The target is an iron-sulfur cluster assembly accessory protein from Pseudomonadota: MFTVTPAAAEQIIKSAREGQMEGMPLRIAARRETDGSIQYAMGFADETTENDLTFSESGVTIVIAPSSIDLLNGCTLDYVQLDDGEYNFIFLNPNDPNYTPPPADDSGTEHAL

The starting design was a 63-residue minibinder: NRGKKRRTFYLFIPVLKKKSLPRAYKNLLRLVEGFGVEVLSMEPTVKKTDNGYILFITVKYLD

The two are predicted to dock like this:
Amino acid sequence: MFTVTPAAAEQIIKSAREGQMEGMPLRIAARRETDGSIQYAMGFADETTENDLTFSESGVTIVIAPSSIDLLNGCTLDYVQLDDGEYNFIFLNPNDPNYTPPPADDSGTEHAL
Amino acid sequence: NRGKKRRTFYLFIPVLKKKSLPRAYKNLLRLVEGFGVEVLSMEPTVKKTDNGYILFITVKYLD
């Protein structure tokens, strides 16, 4: 199951409104790299197919292509402030070898856009 | 019956500070290159918001 936090959903909805793309589905793509890591892409898409996994989360229509479904299972999309004061979307994904599930320390690696 | 379809993907990233826009742009370009799709065009647009900016990149590609 792919999850979107309220913070991420709010920023996605704001971005759709500012870009005049309200109601357009958000496509999440994932591709495993040769080193075993996962590369992510996120963007509004102009069409979907019957084979896509489509669902709504926090008011956002999410679309995931069949090739990405297993890579994104258990992944959470969050929107957080980074050390430089900027905000970014992050993928908290147990399938990503660069990800360590949080306890309270900073030993984990998060995959940002 | 060409075998590939034209698709459009609207990448976006919120940016708080104007000075961060060049880095955000470079990061999105690297993202597109990493996915290895056949890119037809990429067009950046910046929208100013109450809290900063949103960088959009319209990517048209063959898939």

The binder's first strand crossed the site, with Tyr10 hydrogen-bonded backbone to backbone with target Phe44. Its first helix lay against the target's strands around Ala29 and Ala41, and its third strand met the helix bearing target Ser15 and Gly19. All structures and binding effects described here were computed, and none has been tested by experiment.

## Design 1: position 14

Modeling suggested that changing binder proline 14 to asparagine greatly loosened binding relative to the starting design. The proline, in the first strand, had rested against target Gln11, Tyr79 and Phe89. The variant could not be placed reliably on the target, perhaps because a flexible, polar amide is a poor substitute for a rigid, nonpolar ring beside aromatic residues.

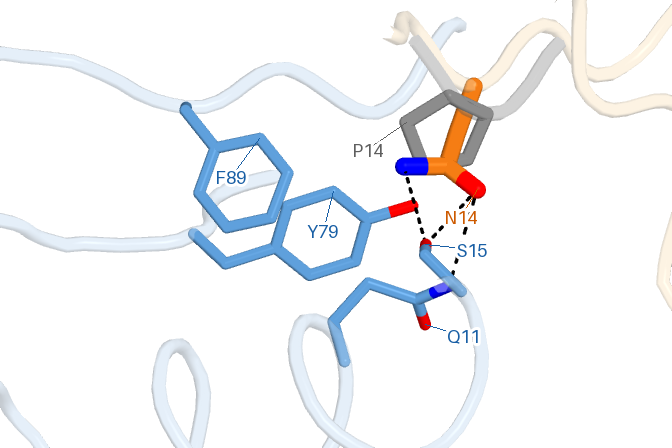
Proline 14 (gray) to asparagine (orange), with target Gln11, Ser15, Tyr79 and Phe89 (blue). These views use one predicted model apiece and draw its polar contacts as dashes; the description keeps to bonds found in a majority of the models.

## Design 2: position 9

With phenylalanine 9 changed to leucine, the binder was predicted to perform better than the starting design. This first-strand residue kept its contacts with target Arg27 and Gly43 and exchanged Met42 for Ala45. Elsewhere, binder Lys5 gained a salt bridge to target Glu47, and binder Leu16 met target Tyr87. The smaller side chain may have let the strand settle more comfortably, and it was carried forward.

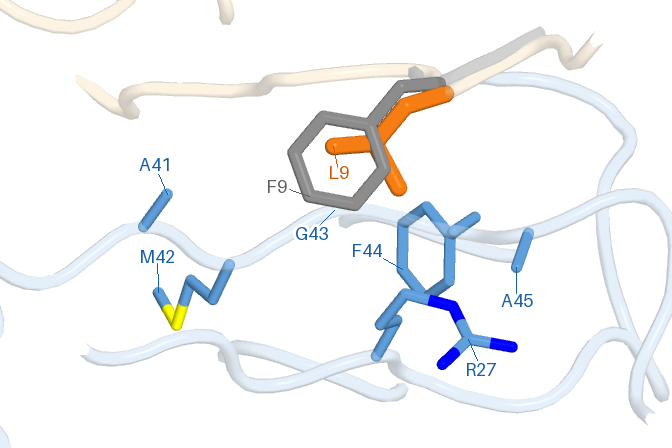
Phenylalanine 9 to leucine, with target Arg27, Ala41, Met42, Gly43, Phe44 and Ala45.

## Design 3: position 56

Changing phenylalanine 56 to tyrosine yielded a binder expected to grip less firmly than the best design so far. The third-strand ring still lay against target Gly19 and Met21, and it added hydrogen bonds to the backbone of Ser15 and Gly19. Binder Phe12 reached target Ile12, while the Lys5 salt bridge disappeared. These mixed shifts did not clearly explain the loss.

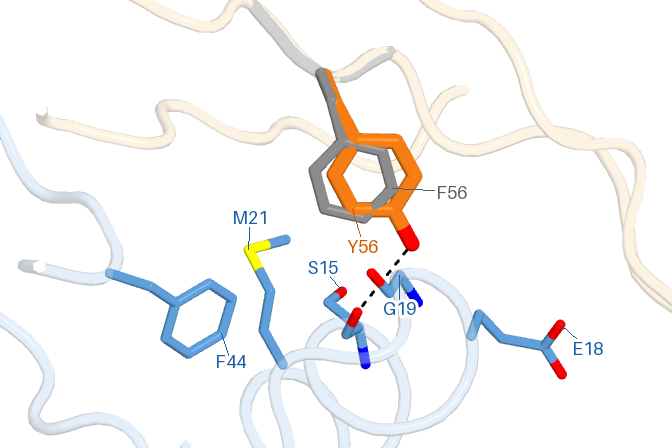
Phenylalanine 56 to tyrosine, with target Ser15, Glu18, Gly19, Met21 and Phe44.

## Design 4: position 35

Checked in silico, phenylalanine 35 to aspartate looked like a severe downgrade. From the binder's helix, the ring had covered target Ala29 through Arg31 and Gln39 through Ala41. No dependable bound arrangement emerged with aspartate, probably because a short carboxylate covers little of this surface and is costly to remove from water.

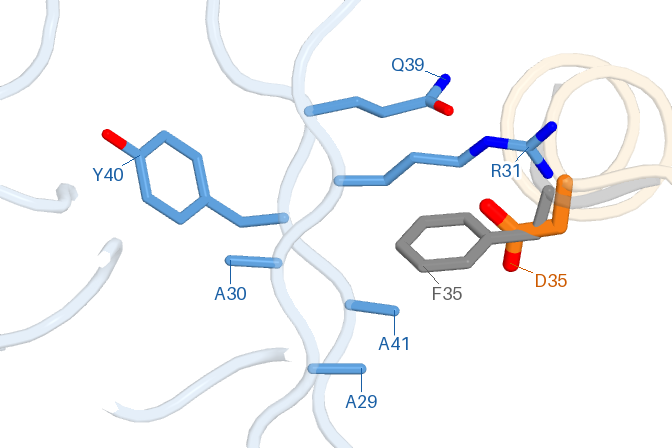
Phenylalanine 35 to aspartate, laid onto the earlier design's pose, with target Ala29, Ala30, Arg31, Gln39, Tyr40 and Ala41.

## Design 5: position 48

The modeled complex suggested that lysine 48 to asparagine left binding about level with the best design so far. Either residue, on the binder's second strand, only grazed target Glu18. The bridge from binder Lys5 to target Glu47 vanished here without evident cost, which implied that it mattered little. Lysine 48 was retained.

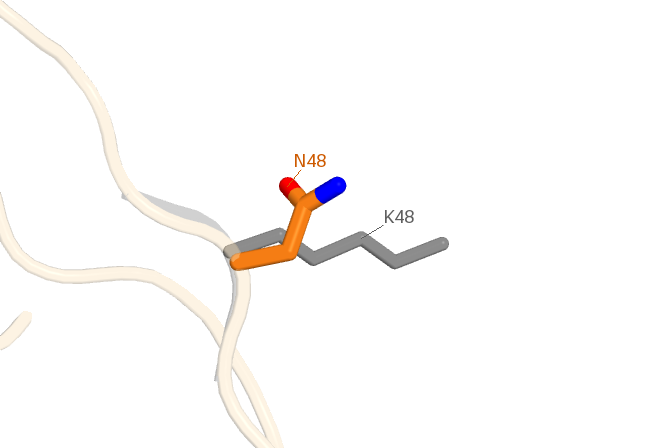
Lysine 48 to asparagine, with no target residue near enough to draw.

## Design 6: position 31

The variant changing leucine 31 to glutamine outperformed the best design so far in the predictions and replaced it. This helix residue still touched target Ala41, and its amide added a hydrogen bond to the backbone of Met42, which leucine's side chain cannot do.

Binder Thr8 also gained backbone hydrogen bonding with target Asp46, and binder Asn27 and Gln31 reached the target's terminal Leu113. The new bonds plausibly outweighed the loss of the Lys5 bridge and of binder Phe35's packing against target Arg31 and Gln39.

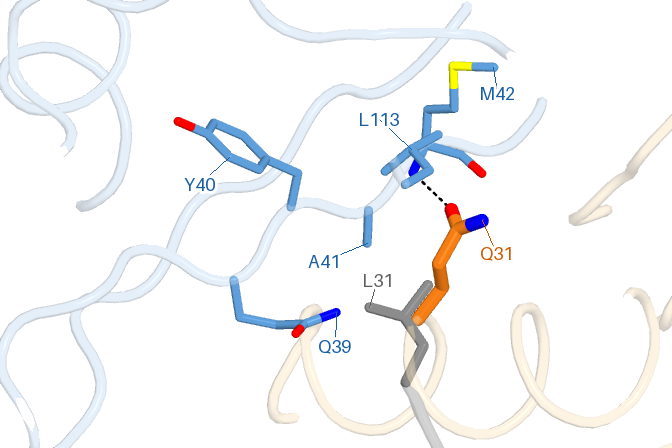
Leucine 31 to glutamine, with target Gln39, Tyr40, Ala41, Met42 and Leu113.

## Design 7: position 56

Changing phenylalanine 56 to serine gave a binder predicted to hold on about as firmly as the best design so far. Serine gave up the ring's contacts with target Gly19 and Met21 and formed no lasting ones of its own, so that packing appeared dispensable. The change was not kept.

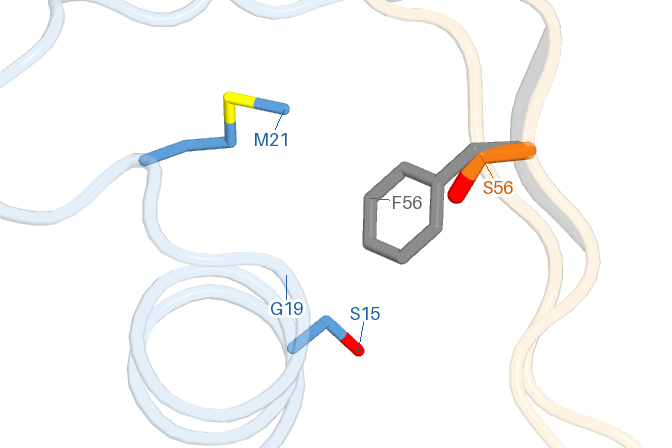
Phenylalanine 56 to serine, with target Ser15, Gly19 and Met21.

## Design 8: positions 5 and 49

Computed together, lysine 5 to leucine and threonine 49 to isoleucine made little difference. On the binder's first strand, leucine lost a glancing contact with target Glu47, while the loop isoleucine leaned on target Glu18 as threonine had. Extra hydrocarbon seemed to offer nothing beside these acidic residues, and neither change was adopted.

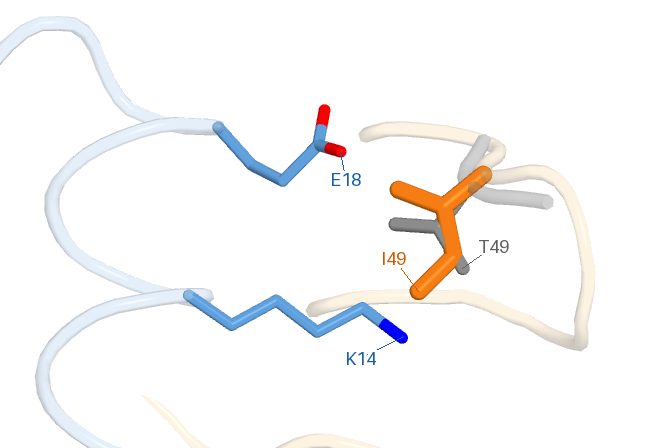
Threonine 49 to isoleucine, with target Lys14 and Glu18.

## Design 9: position 56

Phenylalanine 56 to tyrosine, now in a binder carrying Gln31, left modeled binding essentially unchanged. Tyrosine again bonded to the backbone of target Ser15 and Gly19, and binder Asp50 and Asn51 gained polar contacts with target Lys14. Such bonds may only repay the cost of displacing water. Tyrosine had helped in neither background, and phenylalanine stayed.

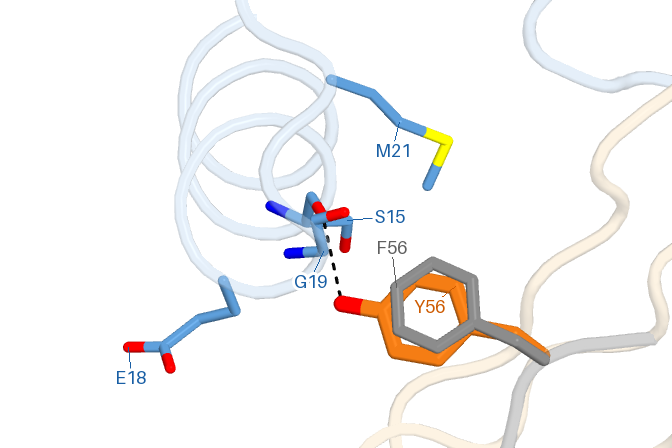
Phenylalanine 56 to tyrosine, with target Ser15, Glu18, Gly19 and Met21.

## Design 10: positions 23 and 27

A variant combining arginine 23 to lysine with asparagine 27 to glutamate was predicted to perform on par with the best design so far. The binder's helix lost both Arg23's salt bridge to target Asp84 and Asn27's hydrogen bond to the backbone of target Leu113. Neither link seemed essential, although the original residues were retained.

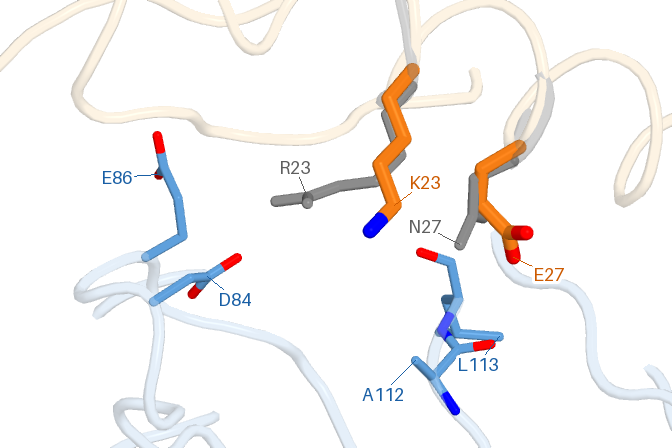
Arginine 23 to lysine and asparagine 27 to glutamate, with target Asp84, Glu86, Ala112 and Leu113.

## Design 11: position 17

Changing lysine 17 to serine produced a binder with much the same expected grip, and it was not carried forward. This loop position lost a hydrogen bond to the backbone of target Asp84. Its bond to target Glu86 survived, presumably because it came from the binder's main chain.

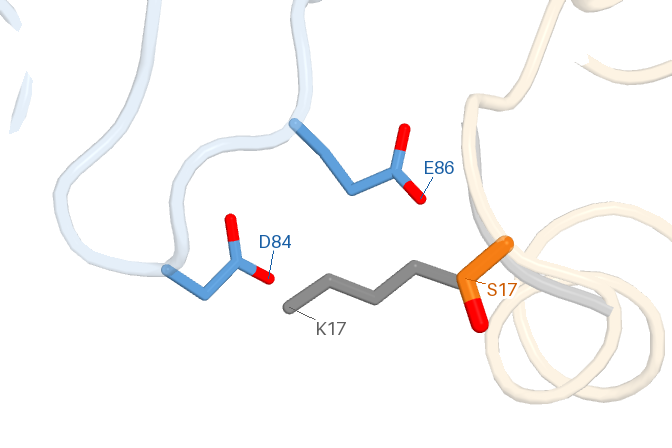
Lysine 17 to serine, with target Asp84 and Glu86.

## Design 12: positions 30 and 34

Assessed in silico, arginine 30 to glutamine with glycine 34 to isoleucine looked like an upgrade, and both helix changes were kept. Binder position 30 lost a marginal contact with target Gln39. Where glycine had only brushed target Arg31 and Gln39, isoleucine packed against both, as well as Tyr40 and Ala41. Filling that space was a plausible source of the gain, but neither change was examined alone.

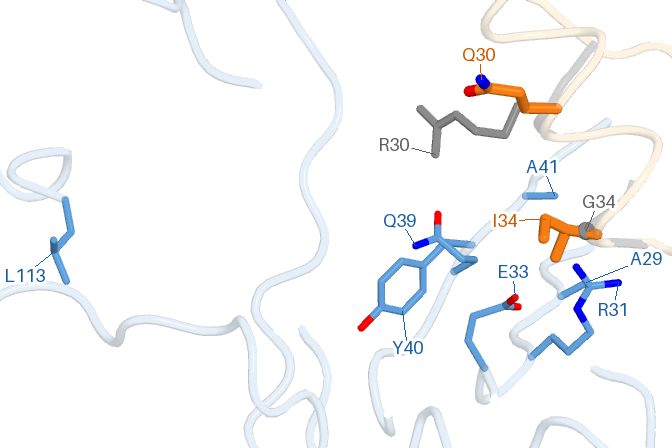
Arginine 30 to glutamine and glycine 34 to isoleucine, with target Ala29, Arg31, Glu33, Gln39, Tyr40, Ala41 and Leu113.

## Design 13: position 9

The model indicated that returning leucine 9 to phenylalanine weakened binding relative to the best design so far. The ring kept contact with target Ala45 but lost Arg27, and binder Thr8 no longer packed against target Asp46, although binder Ile54 gained target Glu18. Leucine was thus preferred in two backgrounds, probably for its shape.

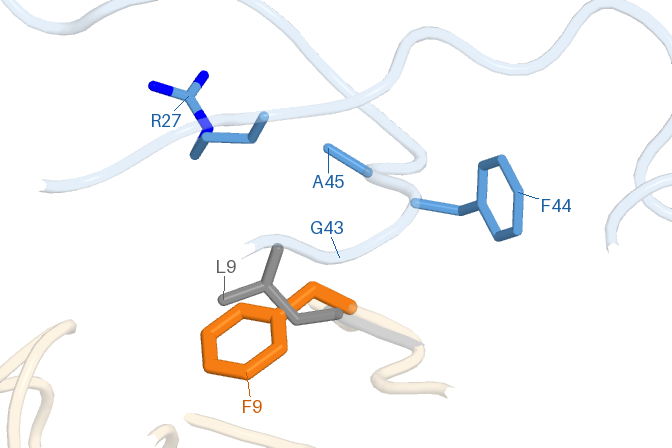
Leucine 9 to phenylalanine, with target Arg27, Gly43, Phe44 and Ala45.

## Design 14: position 33

With binder glutamate 33 changed to asparagine, predicted performance roughly matched the best design so far. This helix residue lost its salt bridge to target Arg31 but kept a backbone hydrogen bond to it, suggesting that the charge pair added little. Glutamate remained in place.

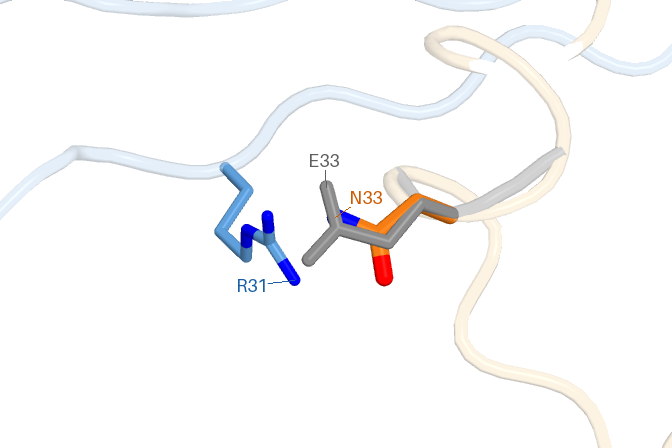
Binder glutamate 33 to asparagine, with target Arg31.

## Design 15: position 12

Changing phenylalanine 12 to leucine yielded a binder with a weaker computed hold. From the first strand, the ring had reached target Ser15, Leu26, Met42, Phe44 and Phe89, whereas leucine kept only Ser15 and Phe44. It apparently underfilled this largely hydrophobic pocket and was set aside.

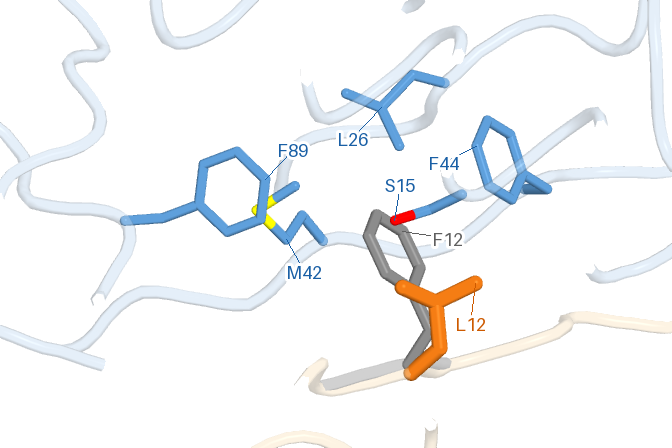
Phenylalanine 12 to leucine, with target Ser15, Leu26, Met42, Phe44 and Phe89.

## Design 16: position 7

In the calculations, arginine 7 to asparagine looked like an even trade and was not adopted. This first-strand residue still lay against target Glu47 but lost the salt bridge. Binder Lys5 took up a bridge to that glutamate, possibly compensating, and binder Thr8 exchanged packing against target Asp46 for a further hydrogen bond.

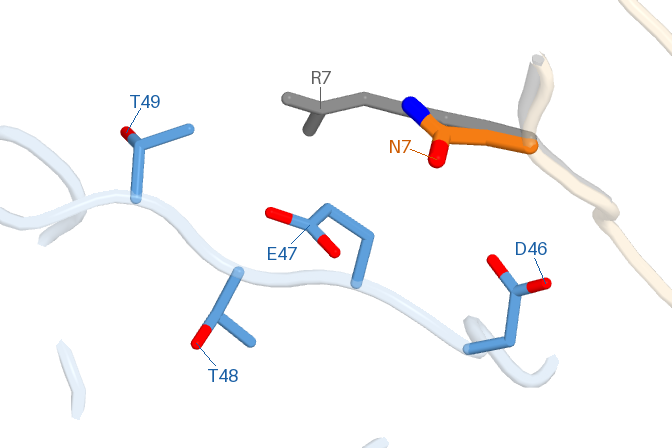
Arginine 7 to asparagine, with target Asp46, Glu47, Thr48 and Thr49.

## What the predictions favor

The best design overall was design 12: NRGKKRRTLYLFIPVLKKKSLPRAYKNLLQQVEIFGVEVLSMEPTVKKTDNGYILFITVKYLD

It combined phenylalanine 9 to leucine, arginine 30 to glutamine, leucine 31 to glutamine and glycine 34 to isoleucine. It ranked far above the start, and its interface was predicted with confidence.

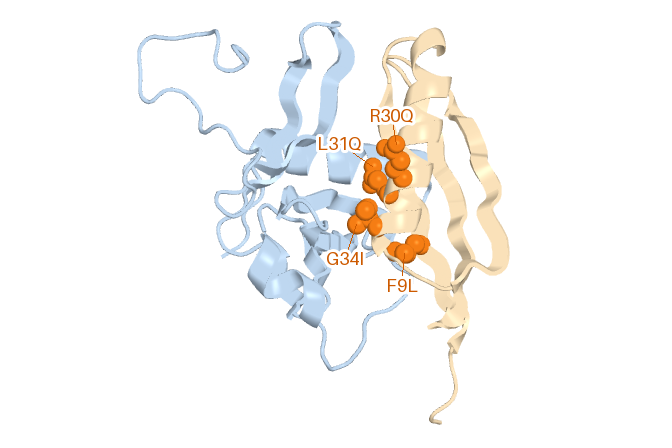
The final complex, with the target pale blue, the binder pale orange and side chains that differ from the start as orange spheres.

Against this target, the predictions favor a binder strand bonded to the backbone of target Phe44 and Asp46, with nonpolar side chains of the appropriate size: leucine at 9, phenylalanine at 12 and proline at 14. On the binder's helix they favor an aromatic ring at 35, a glutamine at 31 that can reach the target's backbone, and isoleucine at 34 together with glutamine at 30.

They disfavor asparagine at 14 and aspartate at 35 most strongly, followed by a larger ring in place of leucine at 9 or a smaller side chain at 12. Position 56 tolerates serine and gains nothing from tyrosine. The binder's charged side chains at 5, 7, 17, 23, 33 and 48 appear replaceable, so predicted binding seems to depend more on fitted packing and backbone hydrogen bonds than on any single salt bridge.